# Mutating a minibinder against ribosomal protein uL5c

The surface that this binder covered on large ribosomal subunit protein uL5c spanned a helix, neighbouring strands and several loops. It combined nonpolar leucine and valine side chains with charged arginines and lysines.

Target sequence: MTERLKVVFQEKIAPKLIEKNRYKNKHQVPVIEKIVINRGLGNASQNTKILESSLNELTLIAGQRGVLTRSKKAIAAFKLREKTPVGVAVTLRGDRMYAFLDRLINLALPRIRDFQGINPKSFDGLGNYSLGLEEQLMFPEIDYDKIDQIRGMDISIITTAKKDSEGFQILKEFGMPFKE

Starting design, a 71-residue minibinder: GEKEFKKYLEFLIALSEVWLRLFPNDKDALANGKEFIEDIMEDLEEIIEKEGSEIAKNAYIKFKEIYDSIQ

The predicted pose of the binder on its target:
């Protein structure tokens, strides 16, 4: 079965963008390439319990196991001396990506208390969007009774857009609730 | 300082051990663990070469033991 938002993009969003922006062919229409979900584990913690809980929670939320990562640094010889942070990240593409986006927009974001919208300025200049969530409990897959601590995550939406205005437009058409 | 560097390496050792304990039969997770450890060992080699750090040498031995334990 094809994911709801994938069908919505193909049948409604892409044609609308072609008309609005006068794209000359379908290859010019920006698409969402991937969504990266990341949670930092820190760089000096003596407690590794957060690795197991973070893996369990991200797997439930994403439907896919994450990987251990270290932050990139400019000079390799000083990476360990700088105590670069480690984390767990999940990269979602295709059907799993659209399924996650659907849950984010329609289930998780509405659960934010006193939600006024997400920041429309959190684009990187190349049409990619970043969002921080403070609580994993926003996702219905997470059982309140089974969590050990409230923890957030960073969500990066990577698009093929060439500028922020295109990235904003496509996410708005998907239903991302940007603050006015 | 040197105390903070040692604690950081002990944290990375512990994370590597926990990761492998969680996924002892998952080939993809074991490969990710290997890559994580390899990246750290490469950085440690540079520190050992440049500074002769005993803290880095001791950590390298531990990471090598963990790395070699992976099929």
């Amino acid at each position: 079965m094809t994911e709801r938002l994938k069908v919505v993009f193909q049948e409604k969003i892409a044609p609308k963008l072609i008309e609005k922006n006068r794209y000359k062919n379908k290859h010019q229409v920006p698409v969402i390439e991937k969504i990266v979900i990341n949670r930092g584990l820190g760089n000096a913690s003596q407690n590794t319990k957060i690795l197991e809980s973070s893996l369990n929670e991200l797997t439930l939320i994403a439907g896919q196991r994450g990987v251990l990562t270290r932050s990139k640094k400019a000079i390799a010889a000083f990476k360990l001396r700088e105590k670069t942070p480690v984390g767990v990240a999940v990269t979602l593409r295709g059907d799993r990506m659209y399924a996650f986006l659907d849950r984010l927009i329609n289930l998780a974001l509405p659960r934010i208390r006193d939600f006024q919208g997400i920041n429309p300025k959190s684009f990187d200049g190349l049409g990619n969007y970043s969002l921080g969530l403070e609580e994993q409990l926003m996702f219905p897959e997470i059982d309140y009774d089974k969590i050990d601590q409230i923890r957030g995550m960073d969500i990066s939406i990577i698009t093929t857009a060439k500028k922020d205005s295109e990235g904003f437009q496509i996410l708005k058409e998907f239903g991302m609730p940007f603050k006015e | 300082g040197e105390k903070e560097f040692k604690k950081y390496l002990e944290f990375l050792i512990a994370l590597s051990e926990v990761w492998l304990r969680l996924f002892p039969n998952d080939k993809d997770a074991l490969a990710n663990g290997k890559e994580f450890i390899e990246d750290i060992m490469e950085d440690l080699e540079e520190i050992i070469e440049k500074e002769g750090s005993e803290i880095a040498k001791n950590a390298y031995i531990k990471f090598k033991e963990i790395y070699d334990s992976i099929q």

All structures and binding outcomes here were computed predictions, with no affinity measurements behind them.

The binder's first helix laid F11, L15 and W19 across nonpolar target residues including L51, L55, L68 and V86. Its second helix contributed F36 and acidic side chains facing target R70 and R81. Each trial mutated the working design, meaning the best binder so far, and was compared with it.

## Trial 1

F5Q with N32M was expected to reduce affinity. Binder F5, in the first helix, had packed against target L80 and R81, while N32, in the second, had hydrogen-bonded to the backbone of target L68. Methionine cannot donate that bond, and glutamine offers less nonpolar surface, but the variant could not be placed reliably enough to check either explanation.

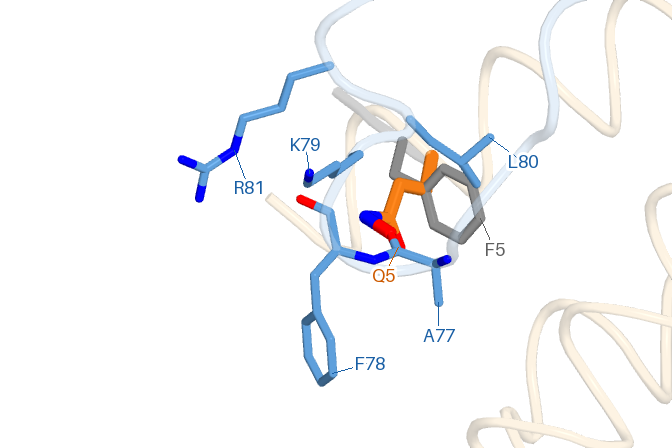
F5Q near target L80 and R81, with the old side chain gray, the new one orange and target residues blue. Throughout, dashed lines are the polar contacts of just the one model drawn; the text goes by what most predictions agree on, which may be fewer bonds.

## Trial 2

E2Q and L15H gave a poorer predicted binder. Neutralizing binder E2 removed its salt bridge to target R81. Midway along the first helix, histidine kept the leucine's contacts with target T48 and L51 but lost L41 and V86, suggesting that a polar ring suited this greasy patch less well.

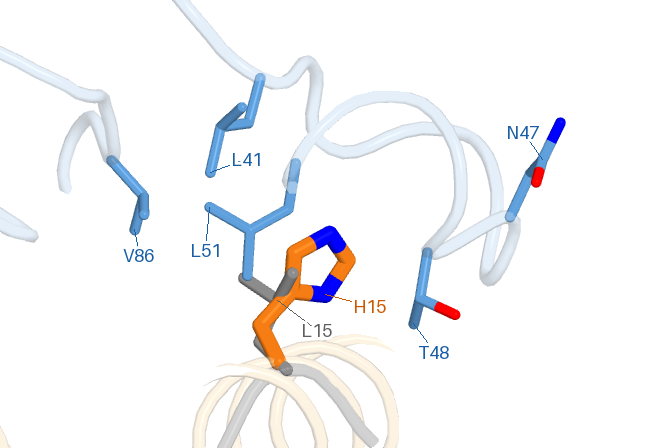
L15H among target L41, T48, L51 and V86.

## Trial 3

F23Y with F63L was expected to enhance affinity, and the variant became the working design. In the binder's loop, tyrosine retained the contact with target R65 but not L55. Position 63, in the third helix, had no lasting target contact in either form. Binder F11 gained contacts with target L41 and L51, so repacking may have helped, although neither mutation could be credited alone.

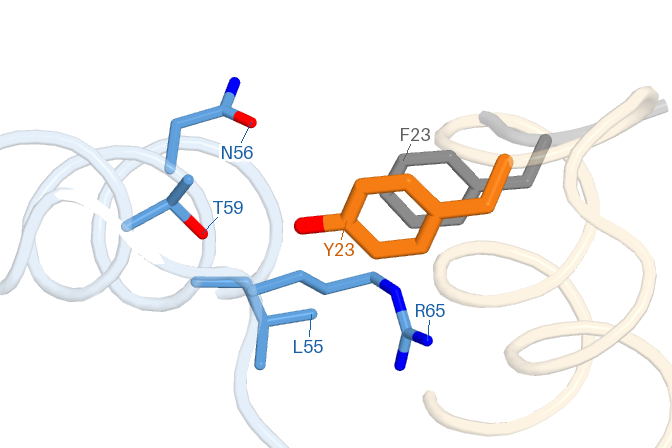
F23Y near target L55 and R65.

## Trial 4

The variant carrying L15N and E51R was a far weaker predicted binder, with no dependable binding geometry. Binder L15 had rested on target L41, L68 and V86, which are unpromising partners for a polar amide. At the end of the second helix, E51 had formed a salt bridge with target R81, which an arginine would probably repel.

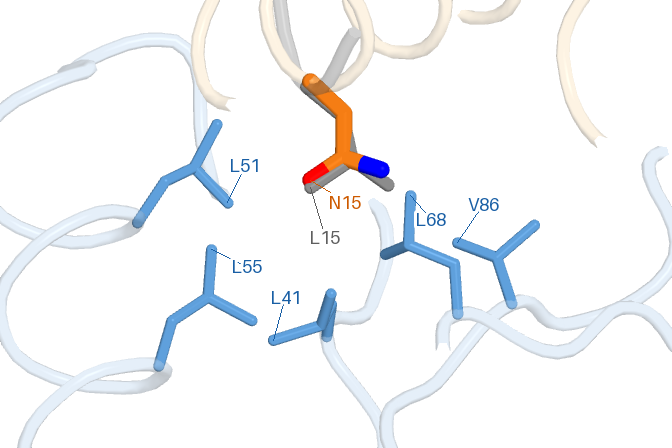
L15N near target L41, L68 and V86, with the variant overlaid on the earlier design's pose.

## Trial 5

Reverting with Y23F while adding A29K was expected to reduce affinity. Both binder positions still touched target R65, but binder W19 no longer did. The lysine, early in the second helix, may have brought unwelcome positive charge to that arginine, or the missing tyrosine hydroxyl may have mattered.

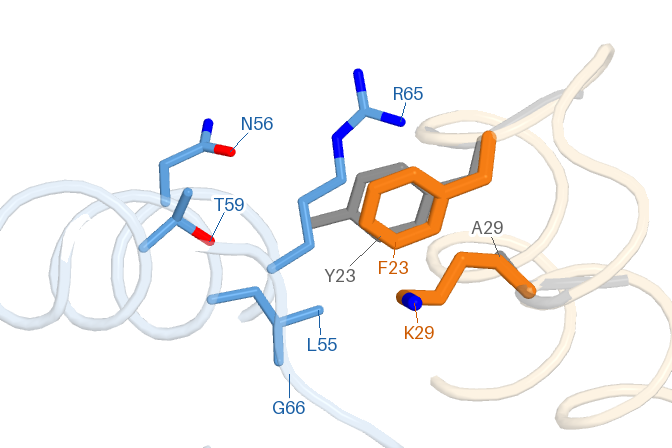
Y23F and A29K near target R65.

## Trial 6

D28E and E51D together made a much poorer predicted binder. In the second helix, the longer E28 gained a salt bridge to target R65, and the shorter D51 kept the one to target R81. These contacts did not explain the decline.

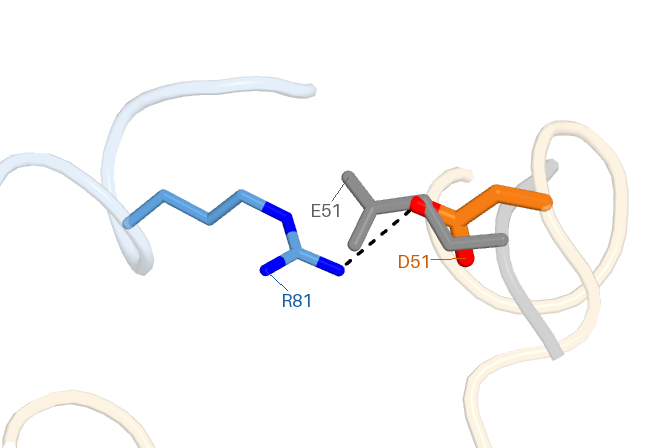
E51D beside target R81.

## Trial 7

L22Y combined with D28E was expected to be a weaker binder. Late in the first helix, tyrosine kept the leucine's contact with target L55 and traded packing on target E52 for a hydrogen bond to N56. Binder E28 again paired with target R65. Meanwhile, binder F11 lost target L51 and binder L15 shifted from target L68 to L51, so the new polar bonds may have come at the cost of central packing.

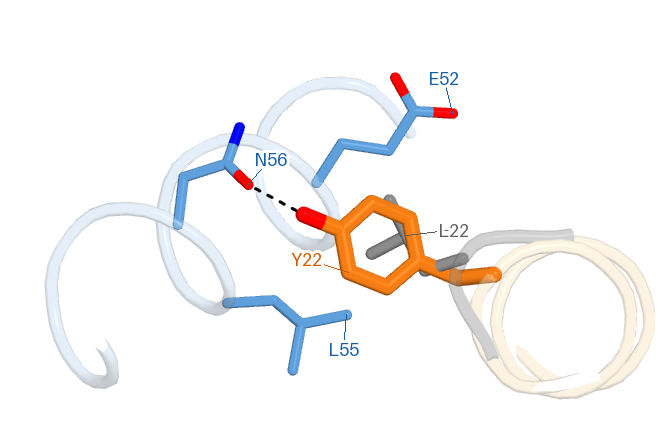
L22Y beside target E52, L55 and N56.

## Trial 8

L15G with Y23M was expected to reduce affinity sharply, and no trustworthy complex emerged. Glycine removed the side chain that had covered target L41, L68 and V86, and it also tends to destabilize helices. Methionine took away the ring lying against target R65. Either change could have contributed.

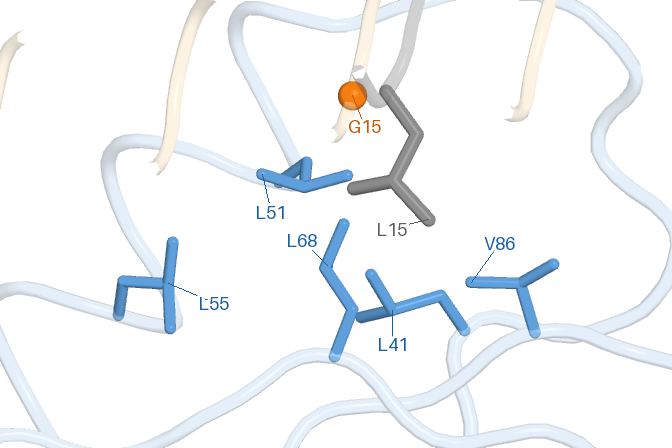
L15G near target L41, L68 and V86.

## Trial 9

L9Y and L20V, both in the first helix, produced a better predicted binder and were carried forward. Position 9 went from grazing target L80 to grazing R70, while position 20 stayed out of steady contact. Neighbouring binder Y8 left target L80, gained a hydrogen bond to R70 and packed against T84, which suggested an indirect benefit.

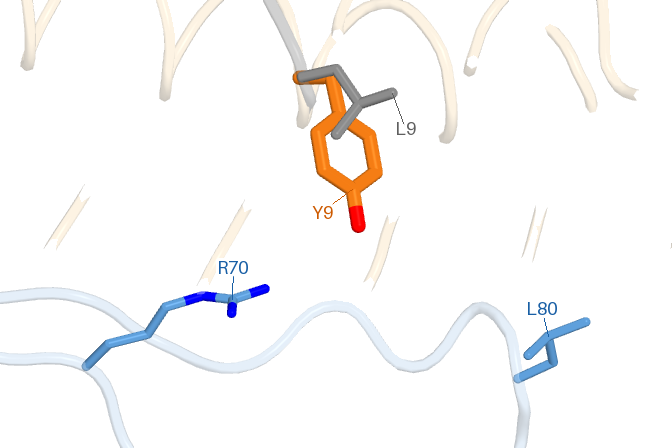
L9Y near target R70 and L80.

## Trial 10

Y8W with D43E left predicted affinity about the same, so the working design stood. Tryptophan packed against target Q46 and K83 but lost the tyrosine's hydrogen bonds to R70 and T84. In the second helix, E43 kept the salt bridges to target R70 and K73 and added a hydrogen bond to T84, possibly compensating.

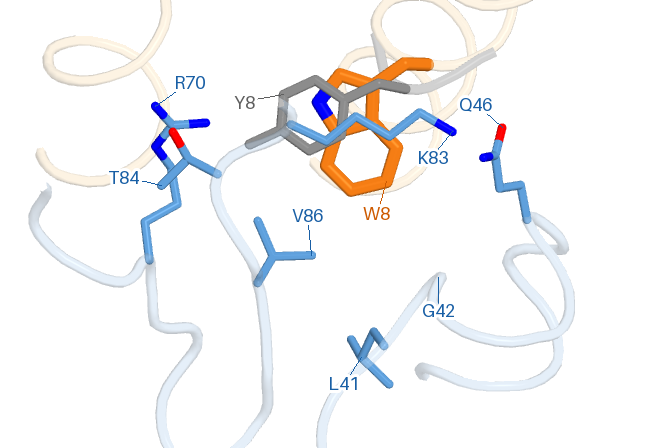
Y8W near target Q46, R70, K83 and T84.

## Trial 11

With E2S and Y8L, the design was expected to be a much weaker binder. Serine gave up the salt bridge to target R81, and leucine kept none of the tyrosine's contacts with target R70, K83 and T84. Losing both attachments probably loosened the start of the first helix.

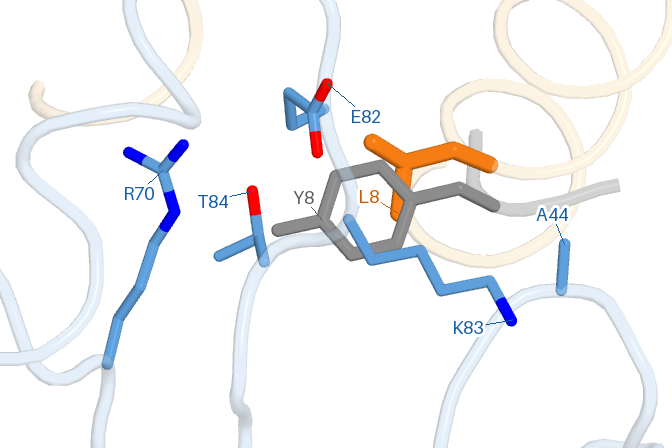
Y8L near target R70, K83 and T84.

## Trial 12

V18M plus W19F yielded a poorer predicted binder. Methionine, like valine, touched target T48 and E52. The smaller ring at binder position 19 still met target L55 and L68 but missed V67, hinting that tryptophan's breadth was useful in this nonpolar region.

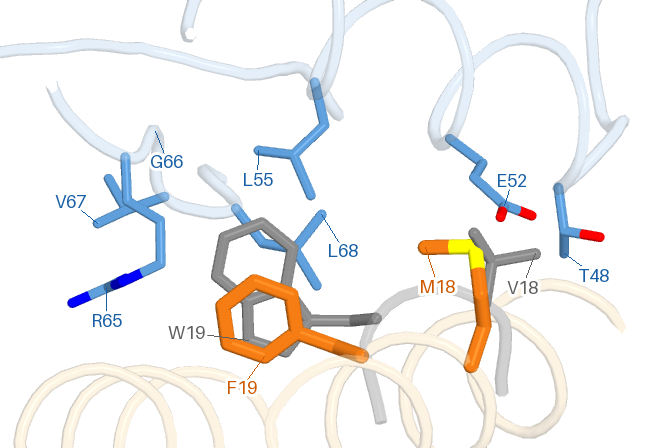
W19F and V18M near target T48, E52, L55, V67 and L68.

## Trial 13

Predicted affinity was essentially unchanged by Y8E and L12T, which were not retained. Glutamate only brushed target K83 and T84, and threonine, like the leucine before it, was barely in contact with target V86. The hydrogen bonds of binder Y8 thus appeared dispensable here, perhaps because an acid suited the basic surroundings.

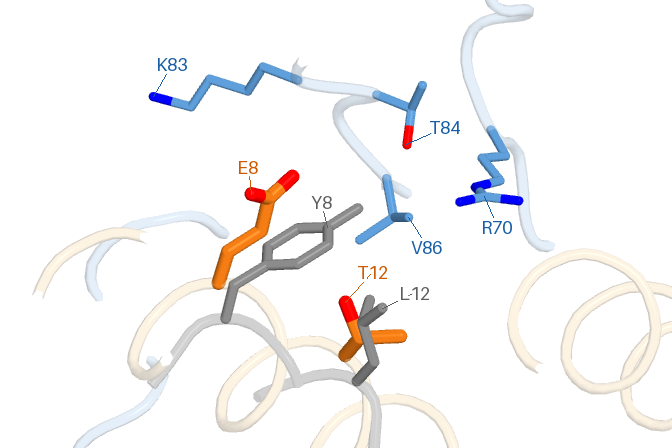
Y8E and L12T near target R70, K83, T84 and V86.

## Trial 14

E4K with Y9L made a comparable predicted binder, and the working design was kept. Binder position 4 only skimmed target K83 with either charge. Restoring leucine at position 9 removed a marginal contact with target R70, and binder Y8 lost its hydrogen bond to that arginine. This cast doubt on Y9 as the source of the gain in trial 9.

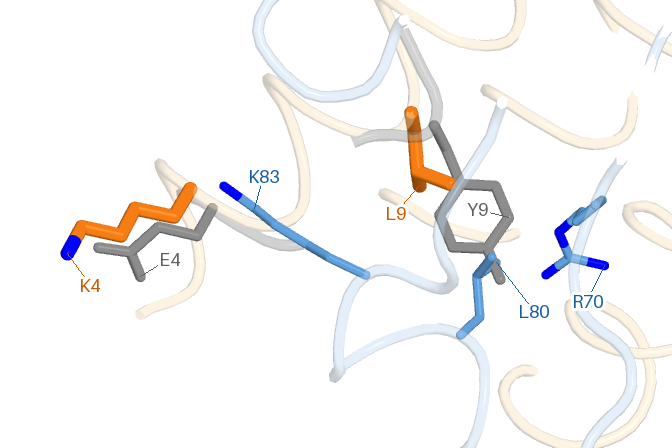
E4K and Y9L near target R70, L80 and K83.

## Trial 15

L12F and A14E were expected to reduce affinity greatly, and the variant's position on the target was uncertain. Binder L12 had lightly touched target R70 and V86, and A14 had done the same with target T48 and L51. A bulky ring and a charged side chain may have crowded this stretch of the first helix.

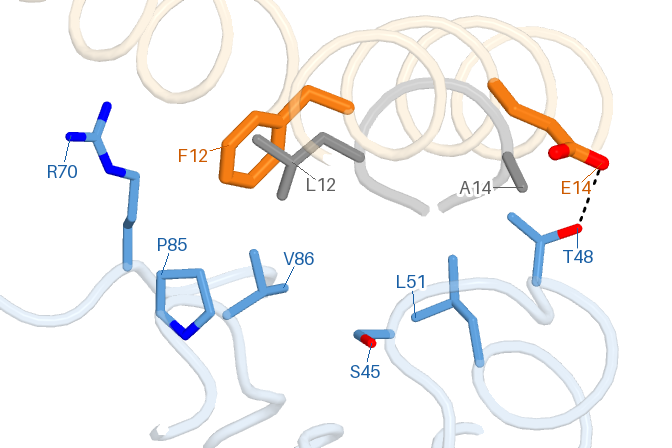
L12F and A14E near target T48, L51, R70 and V86.

## Trial 16

The variant with G1S and S16T was expected to be a stronger binder and replaced the working design. Neither the binder's first residue nor position 16, in the first helix, contacted the target consistently before or after. Binder A14 gained target Q46 and binder F36 gained target T69, but the cause of the improvement remained unclear.

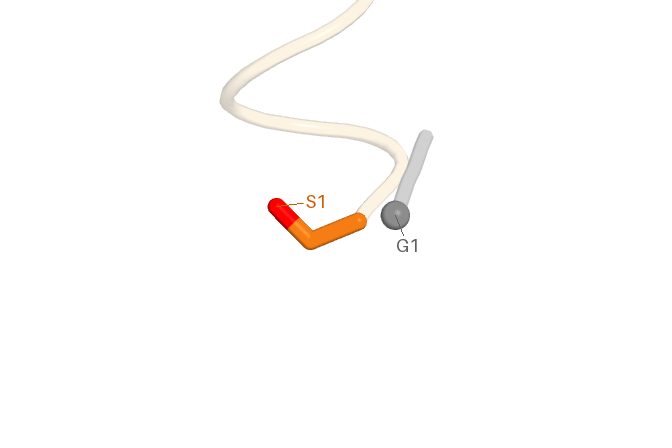
G1S, with no target residue close enough to be drawn.

## Trial 17

A14E with D28N gave a weaker predicted binder. Glutamate exchanged the alanine's contact with target Q46 for hydrogen bonds to T48 and packing on T48 and L51. Holding a charge against that leucine may have cost more than the bonds returned. Binder N28 remained at the fringe of target R65, now without a complementary charge.

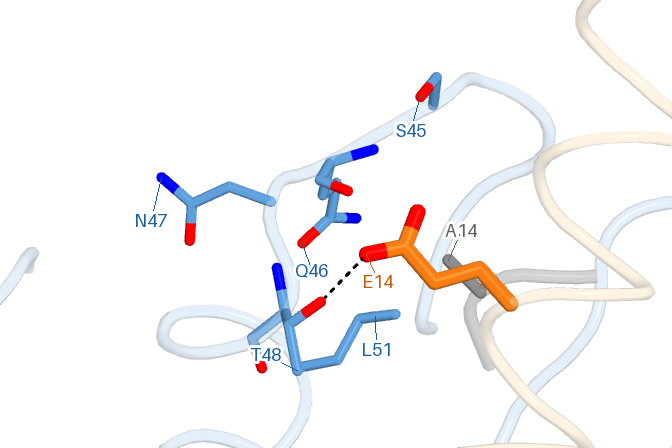
A14E near target Q46, T48 and L51.

## Trial 18

K3E and W19Y resulted in a far poorer predicted binder. Binder position 3 had no persistent target contact either way. Y19 hydrogen-bonded to target R65 and packed on L55 and L68 but, like F19 earlier, missed V67. The smaller ring was the more plausible cause, although it was not tested alone.

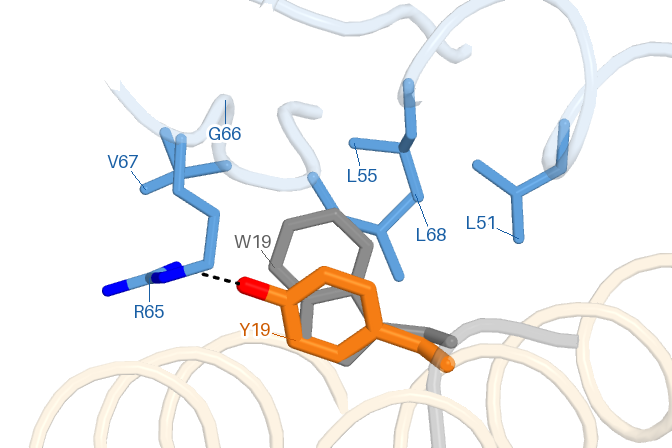
W19Y near target L55, R65, V67 and L68.

## The final design and its interface

The best design came from trial 16 and carried G1S, L9Y, S16T, L20V, F23Y and F63L. It was a far better predicted binder than the starting design, with a confidently modelled interface.

Final sequence: SEKEFKKYYEFLIALTEVWVRLYPNDKDALANGKEFIEDIMEDLEEIIEKEGSEIAKNAYIKLKEIYDSIQ

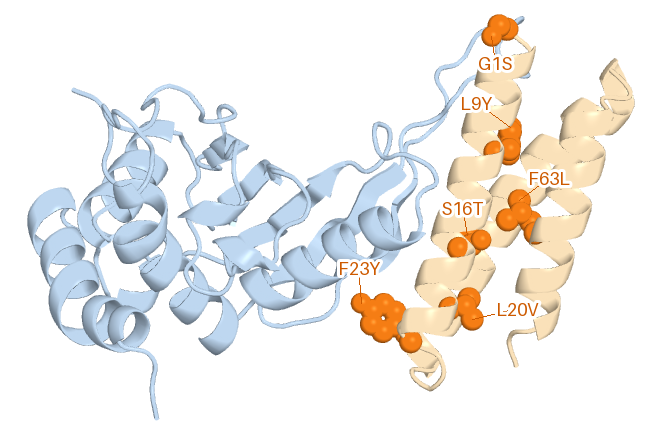
The final complex, with the target pale blue, the binder pale orange and side chains differing from the start as orange spheres.

The predictions favored a nonpolar centre, with binder F11, L15, W19 and F36 covering target L41, L51, L55, V67, L68 and V86. Every variant that replaced L15 with a polar residue or glycine, or W19 with a smaller ring, fared worse. Because mutations came in pairs, these preferences remained inferences.

Around that centre, the favored design offered acids to the target's basic residues: binder E2 and E51 to R81, D39 and D43 to R70, and D26 to R65. It also kept binder Y23 against target R65 and the hydrogen bond from binder N32 to the target backbone. Binder position 8 tolerated tyrosine, tryptophan or glutamate in the combinations tried.

The predictions argued against glutamate at binder position 14, positive charges facing the target's arginines, and trading central packing for extra polar bonds. They favored preserving the main contacts while varying peripheral positions, where all the retained mutations lay.